# Designing a minibinder for a bacterial pyrophosphokinase

The target is bacterial 2-amino-4-hydroxy-6-hydroxymethyldihydropteridine pyrophosphokinase.

Target sequence: MAHTYLSLGSNLSDRLLYLRRAVQHLSSIPDSRLCGISPIYETEPVSPIAQGDFLNLAISFETGLAPEPLLRTLKDAERAAGRTASPRWGPREIDIDILFYDDLDVAFDGLVIPHPEMHLRRFVLAPLADIAPDLVHPRLGLTVRELLQVCPDAHRVQPFELVQGIV

Starting binder sequence: QELSESELKARAFKKYFKKYKKRAKKQLKKAEKSGDEKKIALAKMYLAYLEYQEKVYKEEEKENRLQ

Folding the sequences together gives this model.
């Protein structure tokens, strides 16, 4: 069983519905276990195209699938949750990305682990730090907590409940 | 006169990269003044990433014009 971490995001329509569908599908994948789910964050899109804010979360996940079959299964989960074709840089019903797969540092055509941009994206690092703050990035040698502390990304990332302002 | 979708996209991309490159350069200068080697390294990576992404957008725009 490998330990992997995923990033989920949605900024179209009923964002919570798409996230719930994706988590539900991931929980039913054979030879796999959902181990943890972060709090939800509302985040400014990292895109030059005007679009609505994302909801983002991170997942801790165990799987017997190798990285390439895992990626194919996650693309199927996107489709099952309601992902449709969208323009590059545009809004999406659901994204599921692999962040880490154990301590692998690999690059194949179409599959790069650790995710090549995760250390530059506050919307990835903030929820991930809630569930795996001491996990070490195998290429950069920094923990997720350290990456978040030094992350230069200035895009807005806020806890979802606090964004509504009634607490 | 109404702008085409392609012209609006190009203007949005130019404005986006100008904004975030300016911010990234300021963050790099701040990191350099702090002497924090980790912050300096990440600020450099972020600026390089933005410059690479801008190159990708320009190449995509060039390919669309050849259509």
């Amino acid at each position: 069983m490998a330990h992997t971490y995923l990033s989920l995001g949605s900024n179209l329509s009923d964002r919570l519905l798409y996230l719930r569908r994706a988590v539900q599908h991931l929980s039913s994948i054979p030879d796999s276990r959902l181990c943890g789910i972060s709090p939800i964050y509302e985040t400014e899109p990292v895109s030059p195209i005007a679009q609505g804010d994302f909801l983002n979360l991170a997942i801790s996940f165990e799987t017997g699938l190798a990285p390439e079959p895992l990626l194919r299964t996650l693309k199927d989960a996107e489709r099952a949750a309601g992902r449709t074709a969208s323009p590059r840089w545009g809004p999406r019903e659901i994204d599921i990305d692999i962040l880490f797969y154990d301590d692998l540092d690999v690059a194949f055509d179409g599959l790069v682990i650790p995710h090549p941009e995760m250390h530059l994206r506050r919307f990835v690092l903030a929820p991930l730090a809630d569930i795996a703050p001491d996990l070490v990035h195998p290429r950069l040698g920094l923990t997720v907590r350290e990456l978040l502390q030094v992350c230069p990304d200035a895009h807005r990332v806020q806890p979802f409940e606090l964004v509504q302002g009634i607490v | 006169q109404e702008l085409s979708e392609s012209e609006l996209k190009a203007r949005a991309f130019k404005k986006y990269f100008k904004k975030y490159k300016k911010r990234a350069k300021k963050q790099l200068k701040k990191a350099e003044k702090s002497g924090d080697e980790k912050k300096i390294a990440l600020a450099k990576m972020y600026l390089a990433y933005l410059e690479y992404q801008e190159k990708v957008y320009k190449e995509e725009e060039k390919e669309n014009r050849l259509q």

Every structure and binding effect described here is inferred by computation, and none has been observed in an experiment.

## Helix 2 and the target surface around Pro152

What does Leu42→Ile do in the binder's second helix?

Result: The modelled interface improves, and this variant becomes the parent sequence. Leu42 lies against the target's His119, Val150 and Pro152, while Ile42 keeps only the last two. Elsewhere, binder Tyr16 gains contact with target His155, and binder Lys38 loses its salt bridge to target Glu146. Isoleucine's branched shape may suit this hydrophobic patch, but the contacts do not clearly explain the gain.

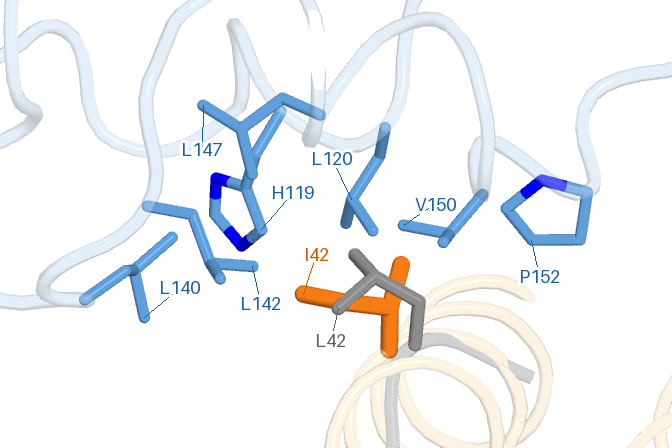
Leu42→Ile near His119, Val150 and Pro152, with the old side chain gray, the new one orange and target residues blue. The close-ups each come from a single predicted structure, whose polar contacts are dashed; only those that persist from model to model count as bonds in the text.

One turn along the helix, what follows from Tyr46→Arg?

Result: The variant is far less likely to bind, by the model, and is dropped. Tyr46 rests on the target's Leu120, Pro152 and Asp153; with arginine, no reliable binding pose emerges. Although arginine could in principle pair with Asp153, a flexible, charged chain probably substitutes poorly for a ring against leucine and proline.

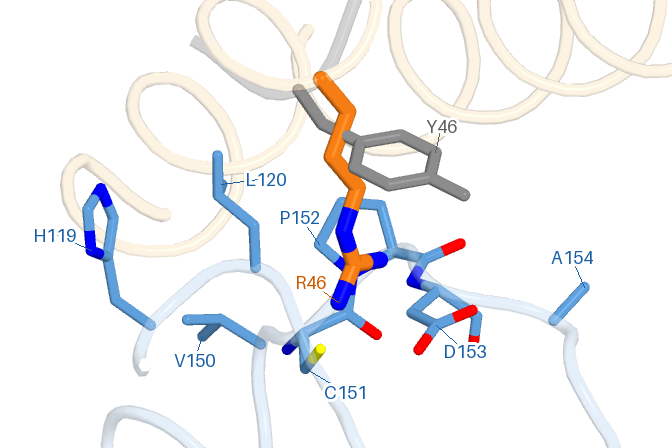
Tyr46→Arg overlaid on the parent sequence's pose, near target Leu120, Pro152 and Asp153.

How does the binder respond to Ala12→Val/Tyr46→Asn?

Result: It is far inferior by the score, so neither edit stays. Ala12, in helix 1, only grazes target Pro48, and the variant cannot be placed with confidence. Losing the ring at 46 is the likelier cause, given the previous trial, though Val12 may contribute.

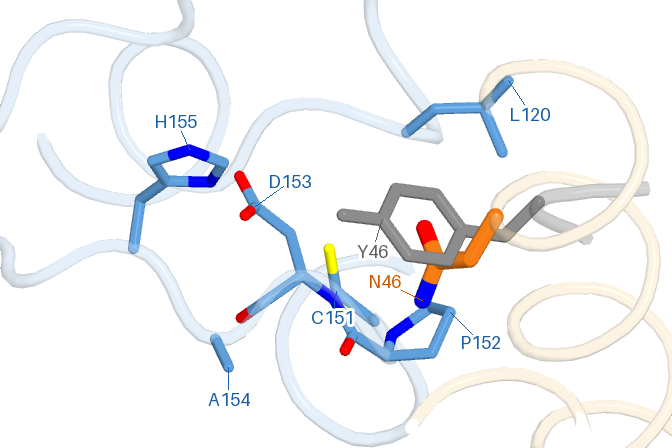
Tyr46→Asn overlaid on the parent sequence's pose, near target Leu120, Pro152 and Asp153.

## The ends and edges of the helices

What happens with Glu60→Ile, late in helix 2?

Result: The modelled interface holds level, and Glu60 stays. Its salt bridge to target Arg88 gives way to a glancing touch from isoleucine. Meanwhile, binder Tyr49 gains a hydrogen bond to target Arg121, and binder Val56 meets target Trp89. Either these compensate or the salt bridge contributes little.

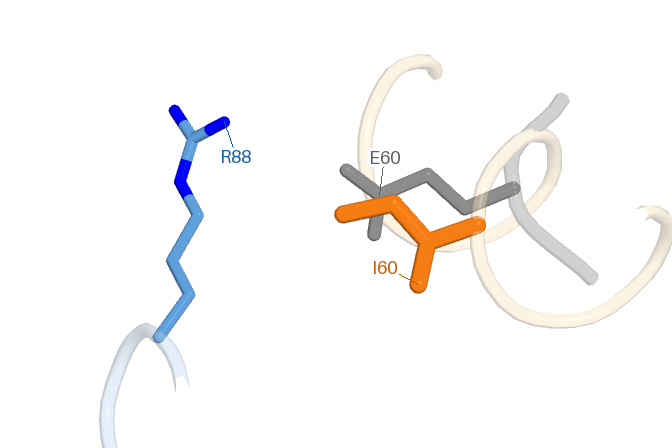
Glu60→Ile beside target Arg88.

What comes of editing both helices with Lys19→His/Lys39→Ala?

Result: The binder is more likely to bind, by the model, and both edits enter the parent sequence. Lys19 only brushes target Glu44, and His19 has no lasting contact. Ala39 sits against target Val150, as the lysine did. Binder Ile42 now reaches target Leu142, and binder Glu60 packs against Arg88. A small nonpolar side chain may nestle against Val150 more easily, but the credit cannot be divided between the edits.

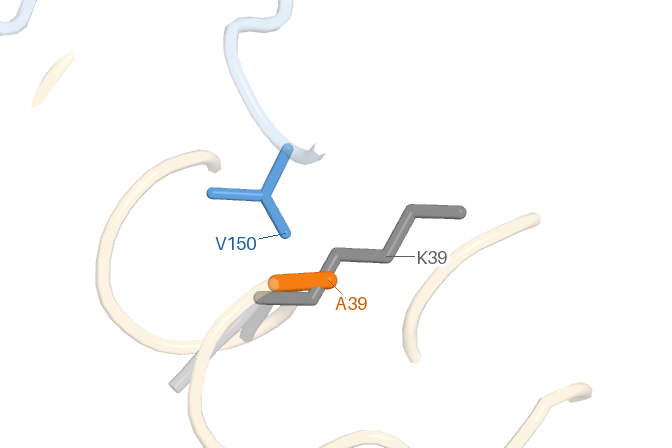
Lys39→Ala beside target Val150.

Does Glu2→Ile, in the binder's opening loop, make a difference?

Result: The variant is about even by the score and is not kept. Neither side chain makes sustained contact with the target, so the lost charge has no obvious partner to affect.

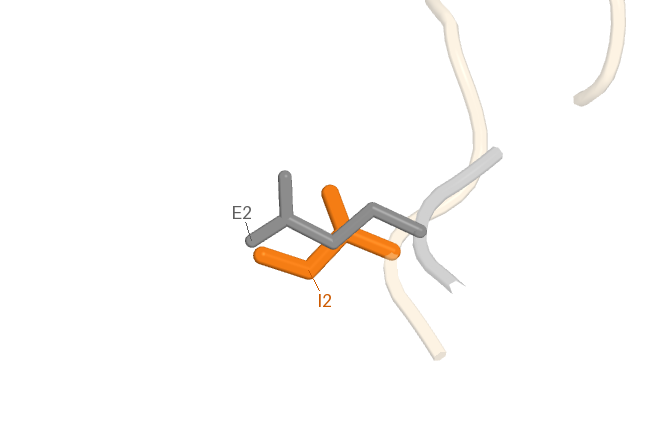
Glu2→Ile, with no target residue near enough to draw.

## Helix 1 and the loop between the helices

What is the effect of Tyr16→Lys in helix 1?

Result: The modelled interface deteriorates sharply, and Tyr16 is retained. The tyrosine lies against the target's Ser47 and Pro48 and forms hydrogen bonds with the Ser47 backbone and His155. With lysine there is no dependable pose, probably because it cannot combine a flat packing surface with those polar links.

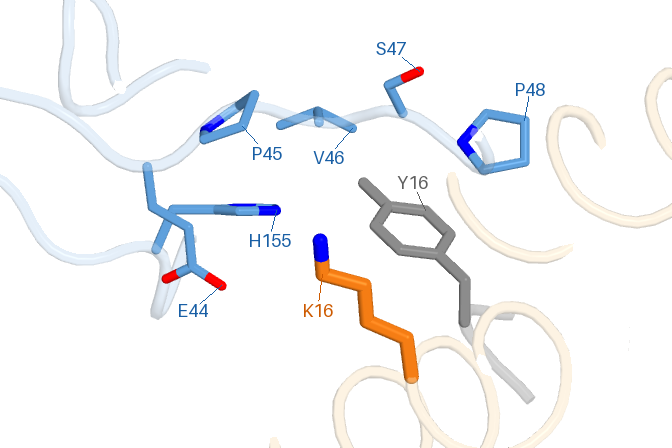
Tyr16→Lys near target Ser47, Pro48 and His155.

And Asp36→Glu, in the binder's connecting loop?

Result: The binder is about as likely to bind as before, by the model, and Asp36 remains. Its faint touch on target Val150 disappears with the longer acid, as does binder Ile42's contact with target Leu142. Neither contact appears to matter much.

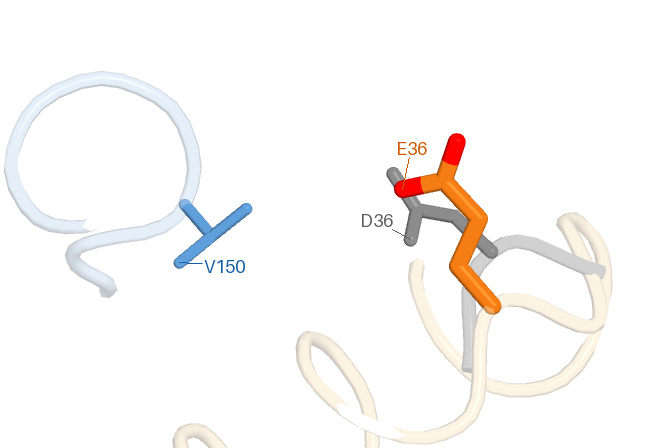
Asp36→Glu near target Val150.

## Along the contact faces of both helices

What does Tyr46→Phe reveal about the hydroxyl group?

Result: The variant is inferior by the score and is set aside. Phe46 still covers the target's Leu120, Pro152 and Asp153, but lacks the hydrogen bond that Tyr46 makes to Asp153 in the parent sequence. A new bond from binder Tyr49 to target Arg121 does not make up the difference. Since the loss is milder than with arginine, the ring seems to secure the pose while the hydroxyl adds to it.

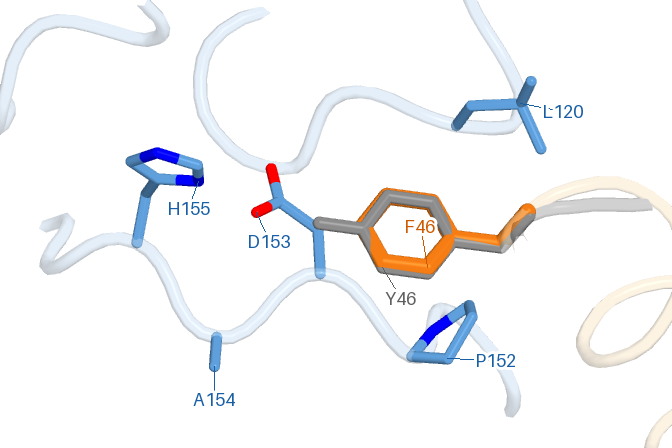
Tyr46→Phe near target Leu120, Pro152 and Asp153.

How does shortening an acid with Glu60→Asp play out?

Result: The modelled interface is essentially unchanged, so the edit is not adopted. Asp60 preserves both the packing and the salt bridge with target Arg88, and adds a hydrogen bond to Trp89. With isoleucine also tolerated, this position looks permissive.

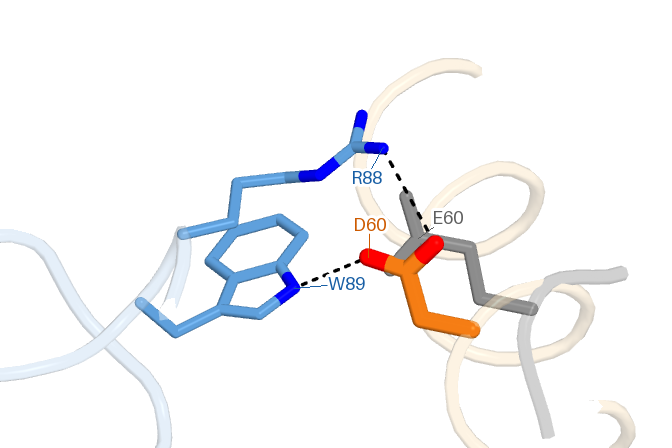
Glu60→Asp beside target Arg88 and Trp89.

Where does Ile42→Val/Val56→Asp leave the design?

Result: It is level by the score, and the parent sequence stands. Val42 keeps the target's Val150 and Pro152 but no longer reaches Leu142. Asp56 forms a salt bridge with target Arg88, where valine only skimmed Arg88 and Trp89, and binder Tyr20 gains a hydrogen bond to target His155. The edits may each be neutral, or they may cancel.

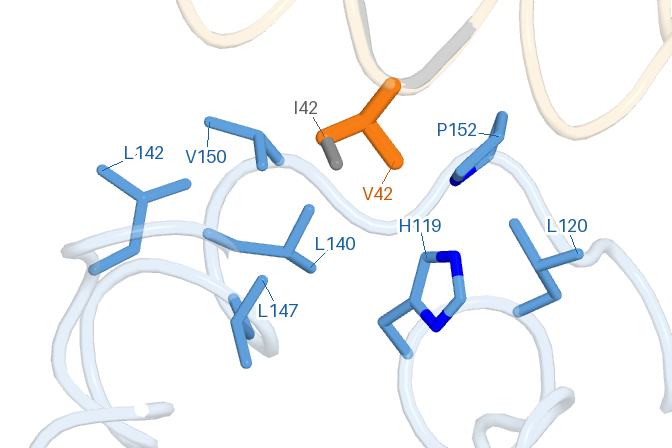
Ile42→Val near target Leu142, Val150 and Pro152.

What if helix 1 gains a charge through Gln27→Glu?

Result: The variant is no more or less likely to bind, by the model, and Gln27 stays. Both side chains lean on target Pro152, a contact that presumably depends more on their shared shape than on charge.

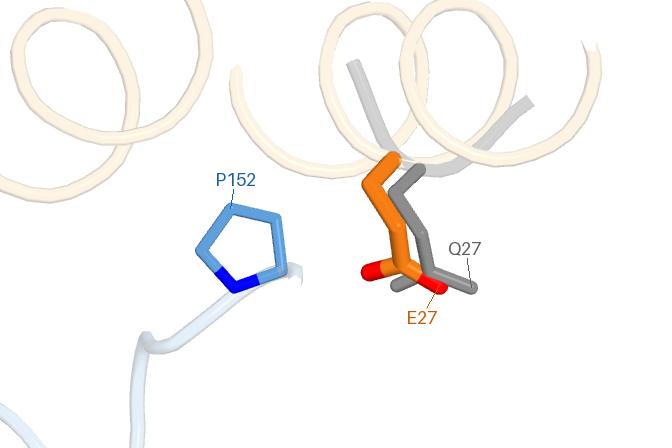
Gln27→Glu beside target Pro152.

How does the pair Ala39→Val/Tyr46→Arg fare?

Result: The modelled interface deteriorates severely, and both edits are discarded. In the parent sequence, Ala39 meets target Val150, while Tyr46 covers Leu120 and Pro152 and bonds to Asp153. The variant has no trustworthy pose. Arg46 did the same alone in an earlier trial, so little can be concluded about Val39.

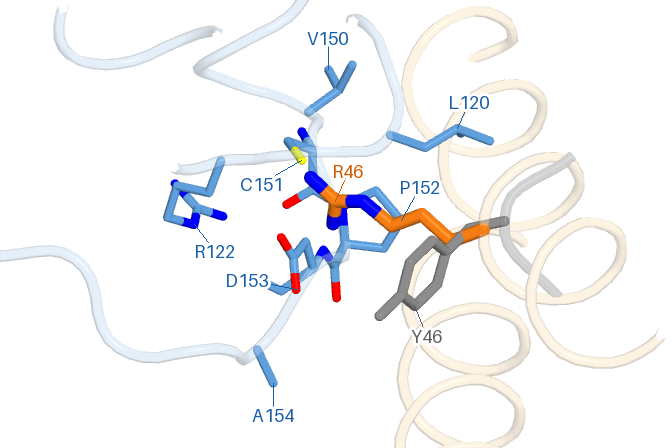
Tyr46→Arg overlaid on the parent sequence's pose, near target Leu120, Val150, Pro152 and Asp153.

What does a polar side chain do in Ile42→Ser?

Result: The binder is much less likely to bind, by the model, and Ile42 is kept. Serine touches target Val150 and forms a hydrogen bond with its backbone, but gives up Leu142 and Pro152. Binder Met45 also shifts from target Leu140 to His119. Leucine, isoleucine and valine all reach Pro152, which suggests that one hydrogen bond cannot replace nonpolar coverage here.

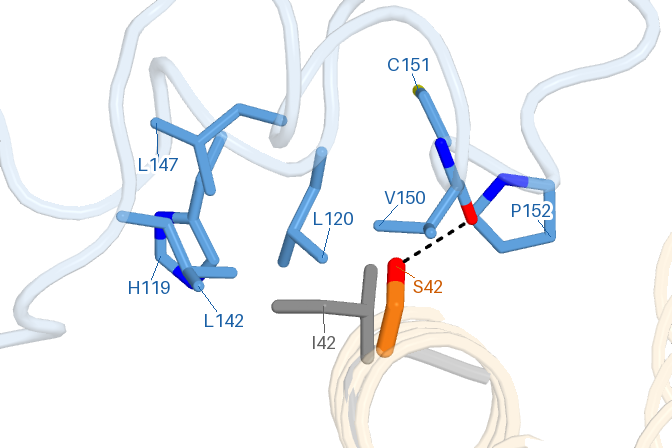
Ile42→Ser near target Leu142, Val150 and Pro152.

What happens when Phe13→Val removes a ring from helix 1?

Result: The variant is superior by the score and becomes the parent sequence. Phe13 touches the target's Pro48 and Ile49, whereas Val13 touches only Pro48. Binder Lys9 and Tyr57 now meet Ile49, and binder Glu60 forms a hydrogen bond with target Trp89, although binder Ile42 loses Leu142. The smaller side chain may leave room for its neighbours to settle around the target's loop.

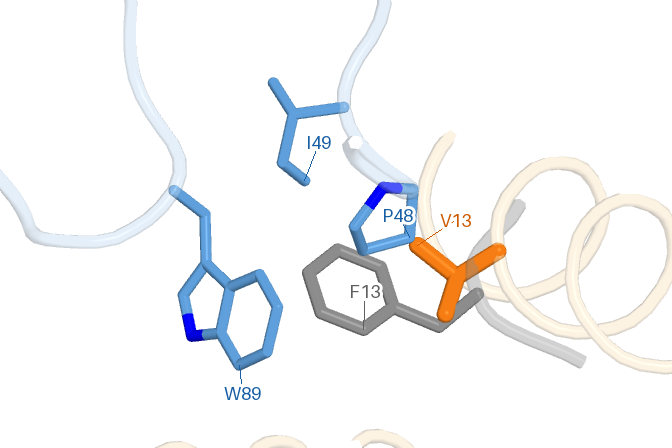
Phe13→Val near target Pro48, Ile49 and Trp89.

What do two isoleucines bring in Tyr16→Ile/Asp36→Ile?

Result: The modelled interface deteriorates greatly, and neither edit is carried forward. No convincing pose remains once Tyr16's packing on the target's Ser47, Pro48 and His155 is removed, along with its hydrogen bonds. Asp36 only brushes target Val150, so position 16 is the stronger suspect, in keeping with the lysine trial, though this pair does not isolate it.

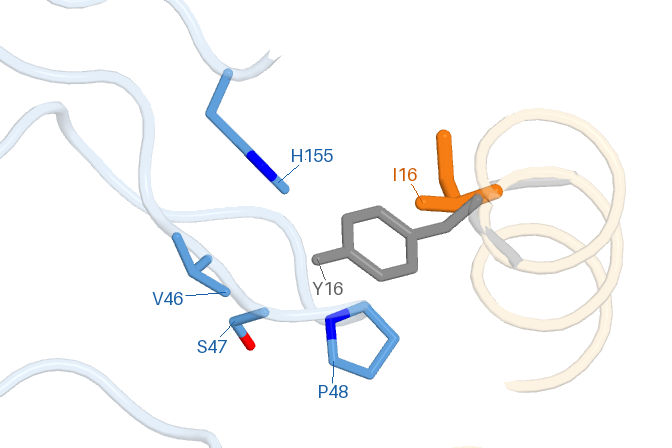
Tyr16→Ile overlaid on the parent sequence's pose, near target Ser47, Pro48 and His155.

## What the target wants from a binder

The best design carries Phe13→Val/Lys19→His/Lys39→Ala/Leu42→Ile. It has a confidently predicted interface and is far more likely to bind than the starting design, by the model.

Best binder sequence: QELSESELKARAVKKYFKHYKKRAKKQLKKAEKSGDEKAIAIAKMYLAYLEYQEKVYKEEEKENRLQ

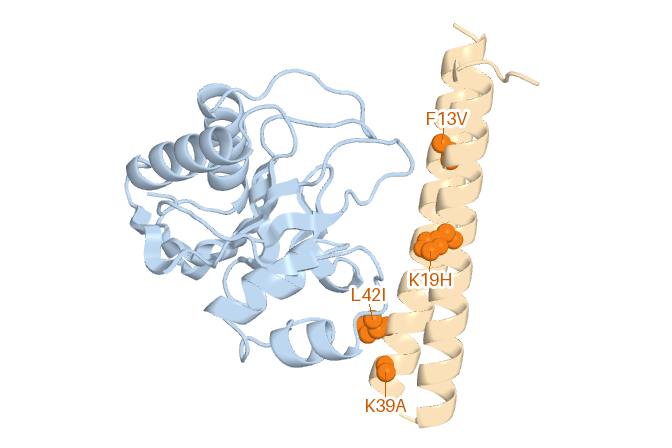
The whole complex, with the target pale blue, the binder pale orange and side chains that differ from the start as orange spheres.

The predictions favor two tyrosine anchors on the binder: Tyr16 against the target's Ser47, Pro48 and His155, and Tyr46 against Leu120, Pro152 and Asp153. Each combines ring packing with hydrogen bonding. Binder position 42 needs an aliphatic side chain over target Val150 and Pro152, with isoleucine preferred to leucine. At 13, valine is favored over phenylalanine beside target Pro48, while Ala39 is supported only together with His19.

Binder Tyr20, Met45, Tyr49 and Tyr57 extend the modelled interface, meeting the target's Glu44, Leu140, Leu120 and Trp89 respectively, but their requirements are untested. Binder positions 2, 27, 36 and 60 tolerate the single edits tried, and extra polar contacts near target Arg88 bring no evident gain on their own. Above all, the predictions favor avoiding any replacement of Tyr16 or Tyr46, or a small polar side chain at 42.